# Mutations in a minibinder against an LprI-like protein from Methylocella silvestris

The target is the lysozyme inhibitor LprI-like N-terminal domain-containing protein of Methylocella silvestris.

Target sequence: MRPLIVALSLFAALSGMTARAEDCGAAATQAAINDCANTALKNTDAELNAIYRSLIGRLKNSDDSRQSLIAAQRAWLQFRDGECAFAASSVKDGSIYPTIVANCRNALTADRVKALGVYLNCAEGDMGCPVPPK

Starting binder sequence: NDEEERERLKKELRKQAIKDYDKKADEFDEQYEALEAMLEKTGDGEVKAEIEAAMAEVRKARQAMIPAFLKLIADINSL

Predicted starting complex, target first:
């Protein structure tokens, strides 16, 4: 008798609750693949925006540092969009192009979330942290 | 010259690869949509399970096209 692991299909039903990158493997058409990629990017953008707003709030009394963060974030957005346009340029005319751009932007945005998160969670006594504690 | 001719060939190869991907993607998407329509019309649980299994196989093949296509594009770019 070989055990059929069909019972694990019950856990696949939870994939509809979030449109994360792992959920995009369930998409079956180009439209669904593209929508999943865009939703994953939207979710990661929301994470970045929440961290960015927290950092801005901690810097409310540190005008020079706050302006430096604003400038860094603006430059990073220009980099992300330019880099992903370049990375996807070989397939620009294809139906896959929006998916490749969204996936590229999502990866860079996830990296930015991690980078800014370090500033939000500096160890106590870290002399190099540009952001005051809560 | 040889460098210009190589770059022109690469552009034509990428254009053809994109066309082939889009055509095959359209064919798989039509198959998947047809199976969805059959699933909606089916009340028999055993037939329904067979249709869902076929949909899973189409989805698996469809998803495998992406890394294969991107590898092909990368290989063309390296010529």

All structures and effects on binding reported here come from computation, not from experiment.

## 1. R14Y+D29P+R59K

R14Y+D29P+R59K is predicted to bind more weakly than the starting binder, which remains the working design. On the first helix, P29 loses aspartate's hydrogen bond to the target's Q30 backbone, while Y14 still rests against target S90. On the second, K59 touches only target A26, whereas arginine lay along A26–A28 and bonded to the G25 backbone. The binder also shifts, and its Q63 loses both backbone bonds. Proline may strain the helix, but its effect is not isolated.

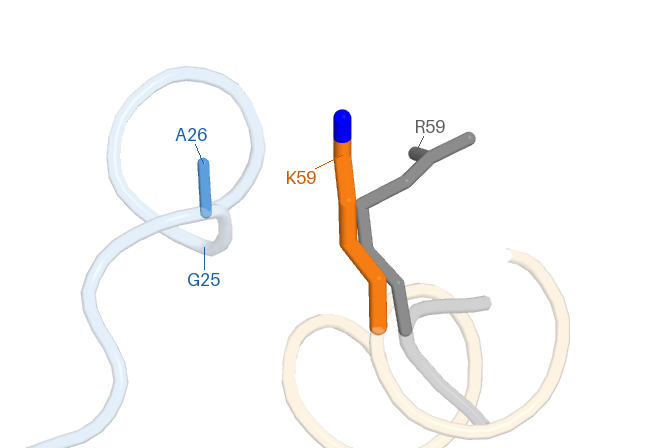
R59K near target G25 and A26, with the old binder laid onto the new pose, the old side chain in gray, the new one in orange and target residues in blue. Each close-up shows one of several predicted models, with close polar atoms joined by dashes; the text counts only contacts that most of the models share.

## 2. Y32W+F69H

Y32W+F69H comes out ahead in the prediction and becomes the working design. On the first helix, Y32 touched only target A28, while the larger tryptophan ring covers both A28 and T29. On the second, H69 only grazes target V91 and I96, against which phenylalanine packed. The added coverage plausibly outweighs that loss, although neither mutation is tested alone.

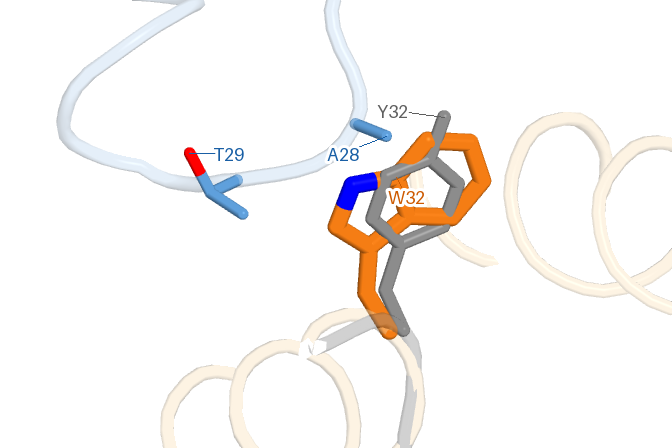
Y32W beside target A28 and T29, with the old binder laid onto the new pose.

## 3. R59S+R62K+H69Q

Predicted affinity decreases sharply with R59S+R62K+H69Q. The short S59 keeps contact with target A28 but no longer reaches A26. The other two positions gain contacts: K62 retains the hydrogen bond to target Q30 and packs against Q30 and I33, and Q69 settles against target I96. Reduced coverage of the target loop may contribute, but the contacts do not account for so large a drop.

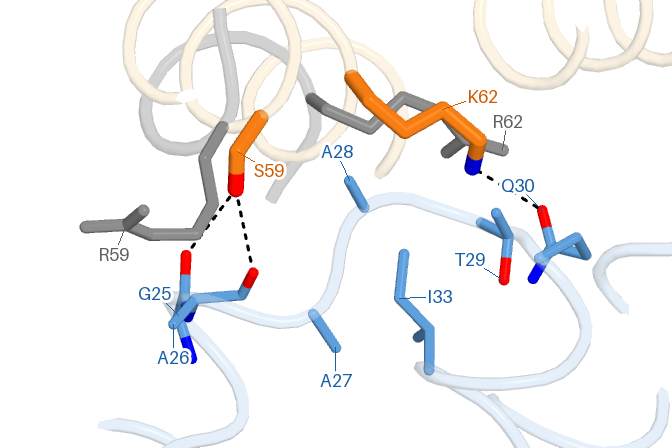
R59S and R62K beside the target's G25–Q30 stretch and I33.

## 4. Y21F+N77D

The Y21F+N77D mutant underperforms the working design in silico. On the first helix, F21 still packs against target I96 but lacks the hydroxyl that bonded to target Q30. Near the binder's C-terminus, D77 keeps asparagine's hydrogen bond to target S90 while adding a negative charge. The missing hydroxyl is the likelier cause, though the charge may also matter.

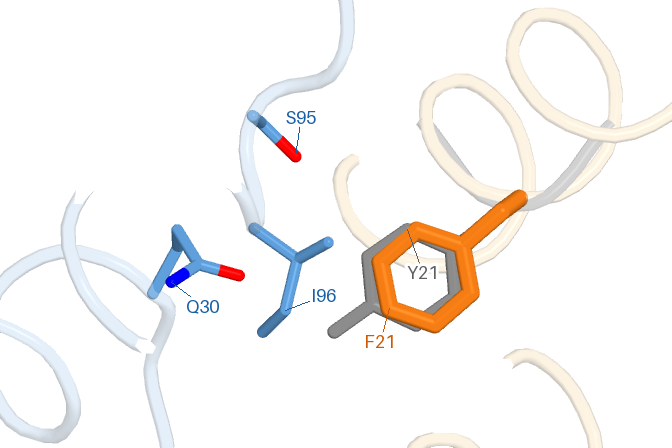
Y21F with target Q30, S95 and I96.

## 5. D22E+Q63E+I66Y

D22E+Q63E+I66Y falls far behind in the prediction and yields no reliable complex, so its contacts are unknown. In the working design, D22 bonds to the side chain and backbone of target S95, Q63 bonds to the target's C24 and A27 backbone, and I66 packs between target I33 and I96. Glutamate lengthens the first residue and removes the donor group of the second, while tyrosine may crowd the third site.

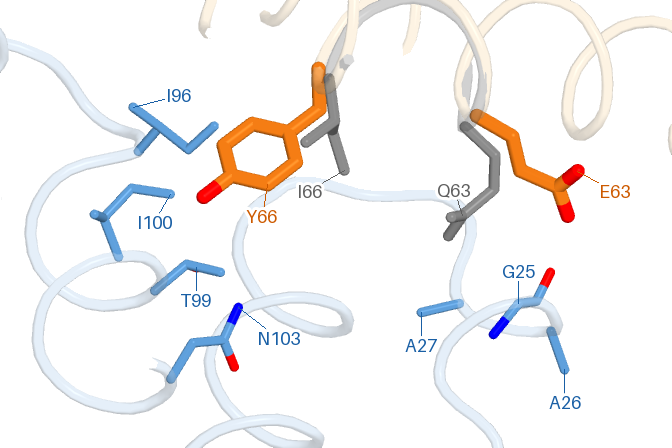
I66Y and Q63E laid onto the earlier design's pose, near target G25–A27, I96, T99, I100 and N103.

## 6. R59L+I73K

R59L+I73K lowers predicted affinity. L59 packs against target A26 and A28, much as arginine does. On the same helix, K73 trades isoleucine's hydrophobic contact with target V91 for a hydrogen bond to S90, and the binder's R14 and N77 both lose their contacts with that serine. The new bond appears to be poor compensation for this rearrangement.

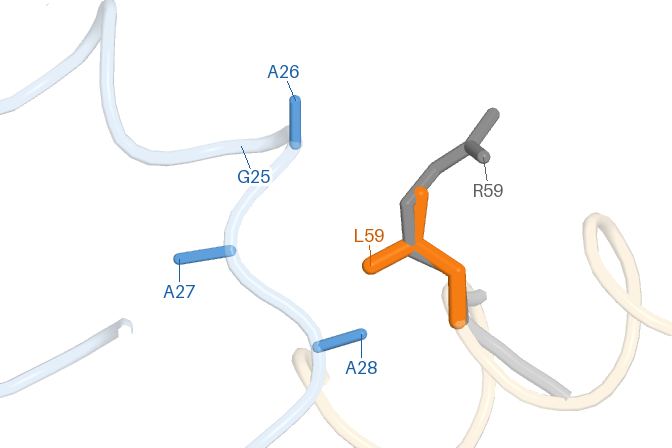
R59L along target G25–A28, with the old binder laid onto the new pose.

## 7. Q63N+N77L

The model has Q63N+N77L binding more weakly than the working design. Asparagine is one carbon shorter than glutamine, and N63 bonds to the target's G25 backbone instead of bridging C24 and A27. L77 cannot form a side-chain hydrogen bond and only brushes target S90. Binder R14 gains a bond to the S90 backbone, apparently too little to offset these losses.

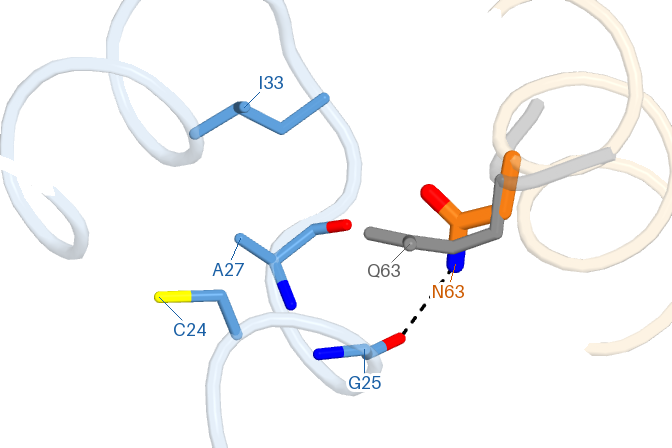
Q63N with target C24, G25, A27 and I33.

## 8. E33Y+R62H+Q63H

E33Y+R62H+Q63H outperforms the working design in silico and replaces it. Binder E33 had no steady target contact, whereas Y33 packs against target T29. H62 preserves arginine's hydrogen bond to target Q30 and adds packing against Q30 and I33. H63 likewise keeps the bonds to the target's C24 and A27 backbone and the contact with G25, while also reaching I33.

The rings thus add packing without giving up these hydrogen bonds. That is a plausible source of the gain, but the credit belongs to the three mutations together.

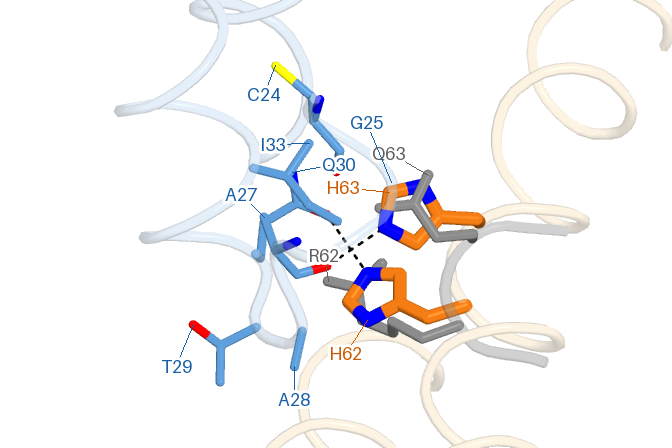
Q63H and R62H with target C24, G25, A27–Q30 and I33.

## 9. R14Q+R59H

R14Q+R59H comes out behind in the prediction. Binder position 14 makes only glancing contact with target S90, before and after. H59 bonds to the target's G25 and A27 backbone, where arginine bonded only to G25, but its packing shrinks from A26–A28 to A28 alone. A long side chain lying along this loop may be worth more than an extra hydrogen bond.

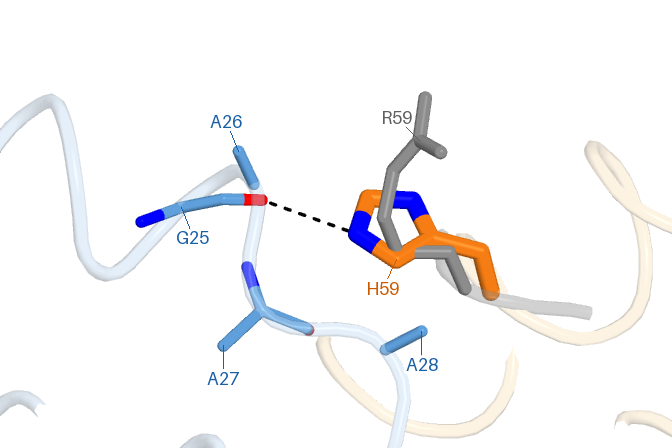
R59H beside target G25–A28.

## 10. D20N+L39Y

Predicted affinity is essentially unchanged by D20N+L39Y, and the mutations are not carried forward. Neither original first-helix residue touches the target steadily, and N20 does not either. The binder's pose shifts and Y39 grazes target I5, outside the main site, with no evident benefit.

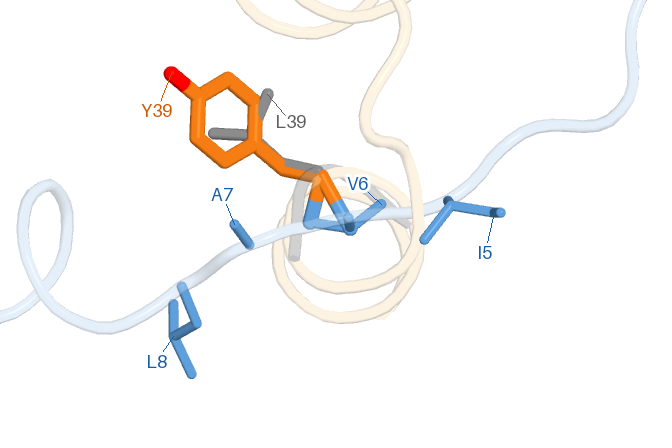
L39Y near target I5–L8, with the old binder laid onto the new pose.

## 11. E40N+D44S

The E40N+D44S mutant performs on a par with the working design in silico and is not adopted. Binder position 40 lies late in the first helix and position 44 in the following loop. Neither has a steady target contact before or after, which probably explains why removing two negative charges matters so little.

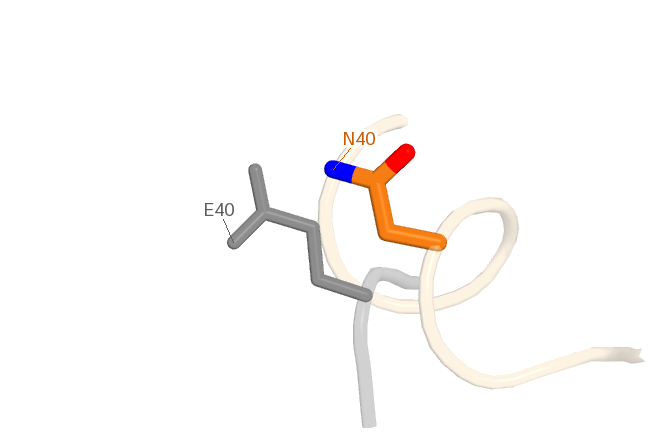
E40N, with no target residue close enough to be drawn.

## 12. R14K+Y21S+N77A

With R14K+Y21S+N77A, predicted affinity decreases. S21 gives up tyrosine's hydrogen bond to target Q30 and its packing against Q30 and I96. A77 loses the bond to target S90, which K14, like arginine, only skims. Binder I18 and I73 also lose contact with target V91. The smaller side chains seem to loosen this part of the interface, despite new contacts from binder H69 and L70 to target I96.

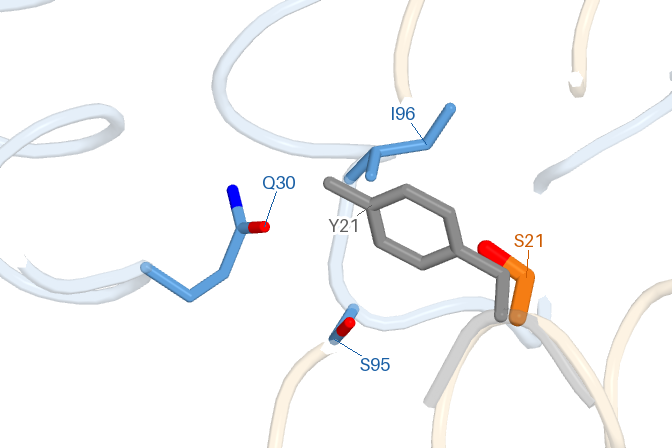
Y21S with target Q30, S95 and I96.

## 13. A25L+I73F

A25L+I73F is predicted to bind far more weakly, and no dependable pose emerges. In the working design, A25 on the first helix sits just within reach of target Q30 and S95, and I73 packs against target V91. Both replacements are larger and could hold the two surfaces apart, although this cannot be checked without a trustworthy structure.

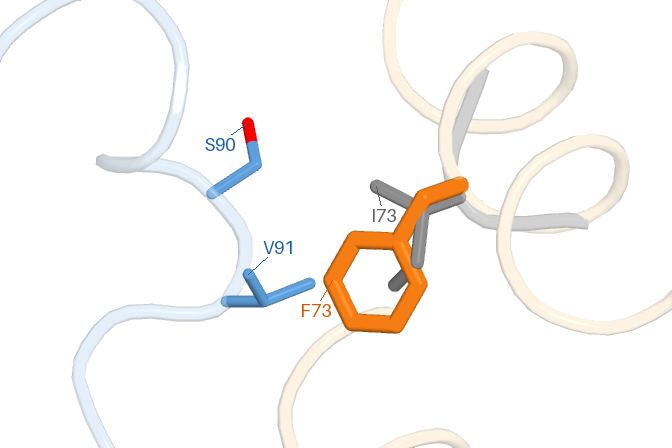
I73F laid onto the earlier design's pose, near target S90 and V91.

## 14. R14N+A25W+I73V

R14N+A25W+I73V underperforms by a wide margin in silico. Each new residue gains contacts: N14 bonds to the target's S90 backbone, V73 touches target S90 as well as V91, and W25 packs against target Q30 and I96. However, binder Y21 loses its bond and packing with Q30, and binder D22 no longer packs against target S95. Tryptophan seems to intrude on its neighbors where alanine left them room.

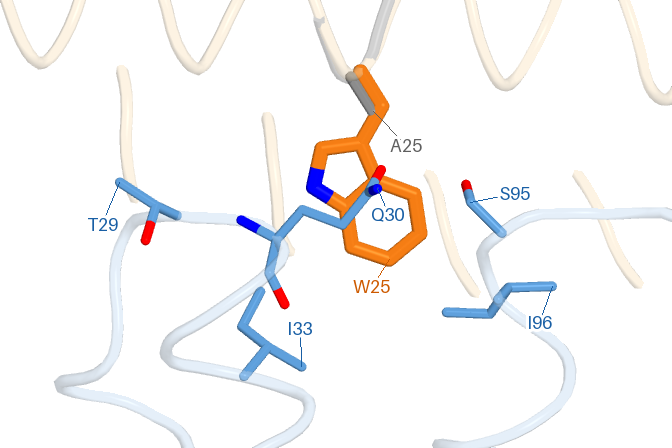
A25W among target T29, Q30, I33, S95 and I96.

## 15. Y33Q+H62Q+H63Y

A large decrease in predicted affinity follows Y33Q+H62Q+H63Y. Binder Q33 loses contact with target T29, and Q62 keeps target I33 but neither bonds to nor packs against Q30. Y63 packs against target A21 and I33 and forms neither of histidine's bonds to the C24 and A27 backbone. Binder W32 gains contact with target A26 and A27, which apparently cannot make up for the lost hydrogen bonds.

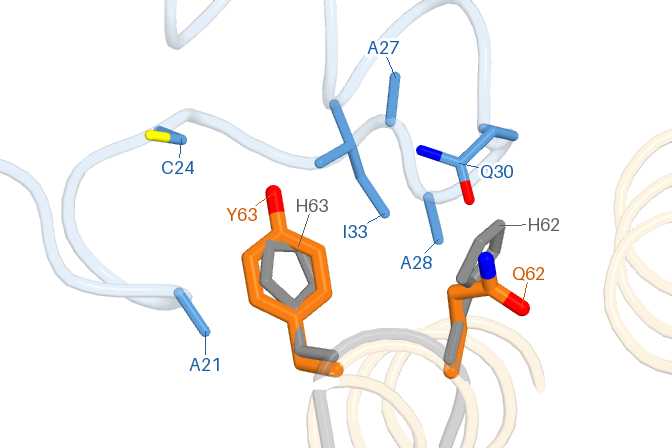
H63Y and H62Q near target A21, C24, A27, A28, Q30 and I33, with the old binder laid onto the new pose.

## 16. D29F+Y33F+L70Q

D29F+Y33F+L70Q comes out far behind in the prediction. Binder F29 still packs against target T29 but cannot make aspartate's bond to the Q30 backbone. Binder F33 has no steady target contact, and W32 also loses T29. On the second helix, Q70 still touches target I100 but places a polar amide against a hydrophobic side chain. Any of these changes could contribute.

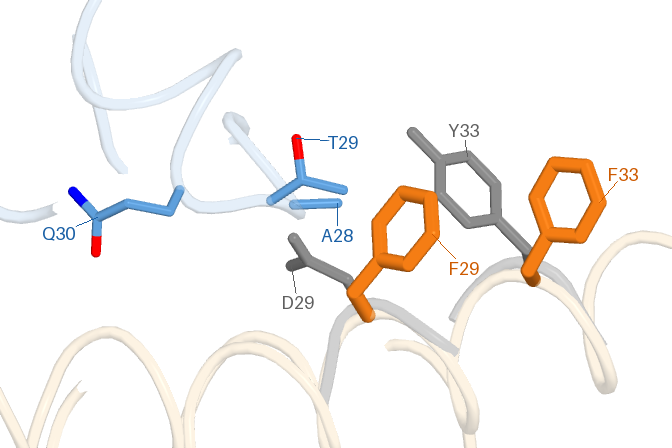
D29F and Y33F near target A28, T29 and Q30.

## 17. D22S+D29L+H63V

Predicted affinity drops steeply for D22S+D29L+H63V, and the model cannot place the binder with confidence. The replaced residues bonded to target S95 (from D22), the Q30 backbone (from D29), and the C24 and A27 backbone (from H63). Leucine and valine side chains cannot form such bonds, and serine is shorter than aspartate, so three polar anchors are probably compromised at once.

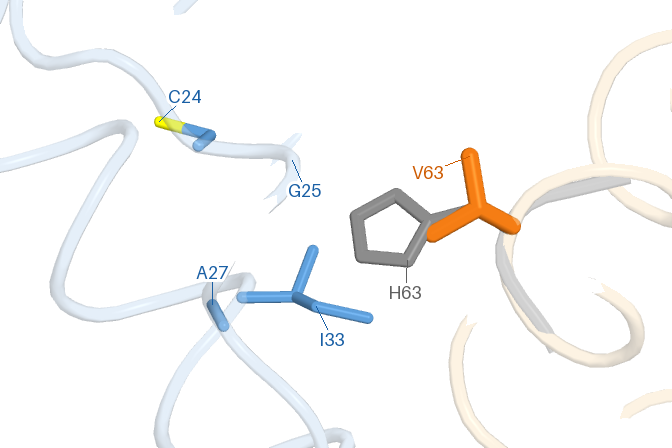
H63V laid onto the earlier design's pose, near target C24, G25, A27 and I33.

## 18. A25N+H63T+L70M

The A25N+H63T+L70M mutant is predicted to bind much more weakly. The short T63 retains target I33 but loses both backbone bonds. Binder N25 packs against target Q30, and M70 touches target V91 in addition to I100. The pose shifts, with binder Y21 losing its packing against Q30 and H62 exchanging its bond to Q30 for one to the A28 backbone. Crowding at position 25 and insufficient reach at 63 are both plausible causes.

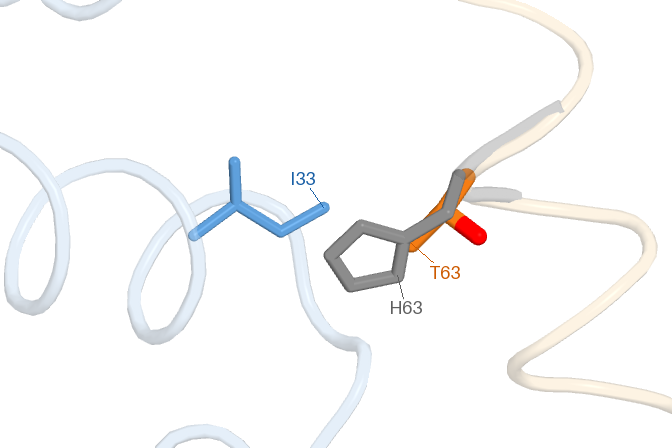
H63T beside target I33, with the old binder laid onto the new pose.

## 19. I18H+I73W

I18H+I73W substantially underperforms the working design in silico. Both isoleucines, one on each helix, packed against target V91. H18 keeps that contact and extends to target D93 and G94, while W73 keeps it and adds packing and a backbone bond at S90. Binder N77 loses its own bond to S90. The rings may fit this loop poorly, but the contacts alone do not explain the size of the decrease.

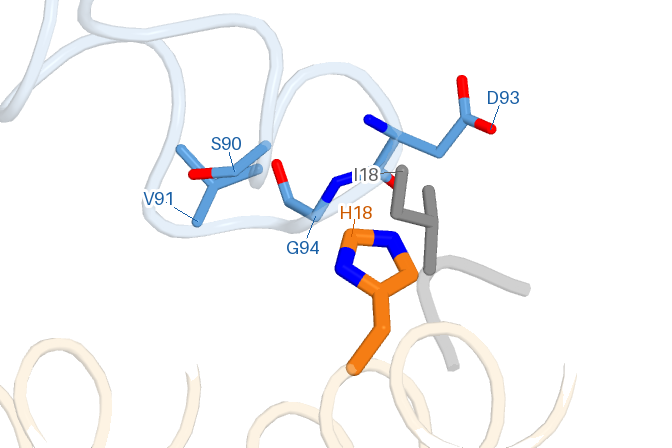
I18H with target S90, V91, D93 and G94.

## Final design and target preferences

The best design overall is the mutant from section 8, which carries Y32W+E33Y+R62H+Q63H+F69H relative to the start. It is predicted to bind far more tightly than the starting binder, and its interface is modelled with confidence.

Final binder sequence: NDEEERERLKKELRKQAIKDYDKKADEFDEQWYALEAMLEKTGDGEVKAEIEAAMAEVRKAHHAMIPAHLKLIADINSL

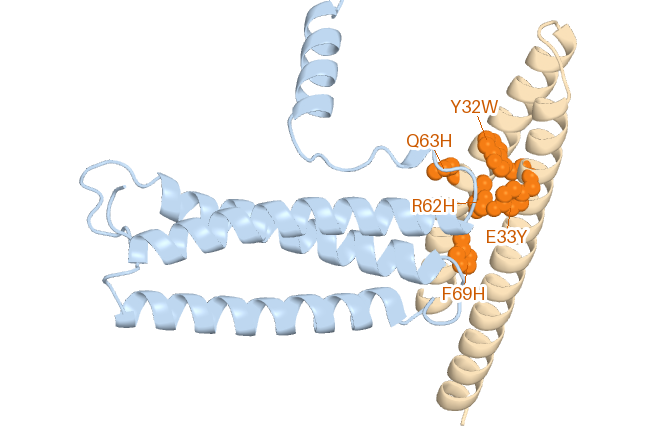
The final complex, with the target in pale blue, the binder in pale orange and the side chains that differ from the start as orange spheres.

The predictions favor a binder that keeps its hydrogen bonds to the target's C24–Q30 stretch and adds packing around them. Histidines at binder positions 62 and 63 do both, bonding to Q30 and to the C24 and A27 backbone, respectively, while packing against target I33. Binder D29 bonds to the Q30 backbone, the long R59 lies along target G25–A28, and the aromatic W32 and Y33 together cover target A28 and T29.

Along the rest of the interface, the favored design uses aliphatic side chains against hydrophobic target residues: binder I18 and I73 on V91, I66 on I33 and I96, and L70 on I100. Polar groups flank them, with the hydroxyl of binder Y21 bonding to target Q30, D22 to S95 and N77 to S90. Binder position 25 appears to need a small residue such as alanine, whereas positions 20, 39, 40 and 44 tolerate the changes tried.

Because every mutant combines several mutations, these preferences are inferences. The predictions argue against enlarging position 25, placing rings at 18, 66 or 73, removing the hydrogen-bonding groups at 21, 29 or 77, shortening 59, or using a residue at 63 that cannot bridge the target's C24 and A27 backbone. Extra contacts tend not to raise predicted affinity when they displace existing ones.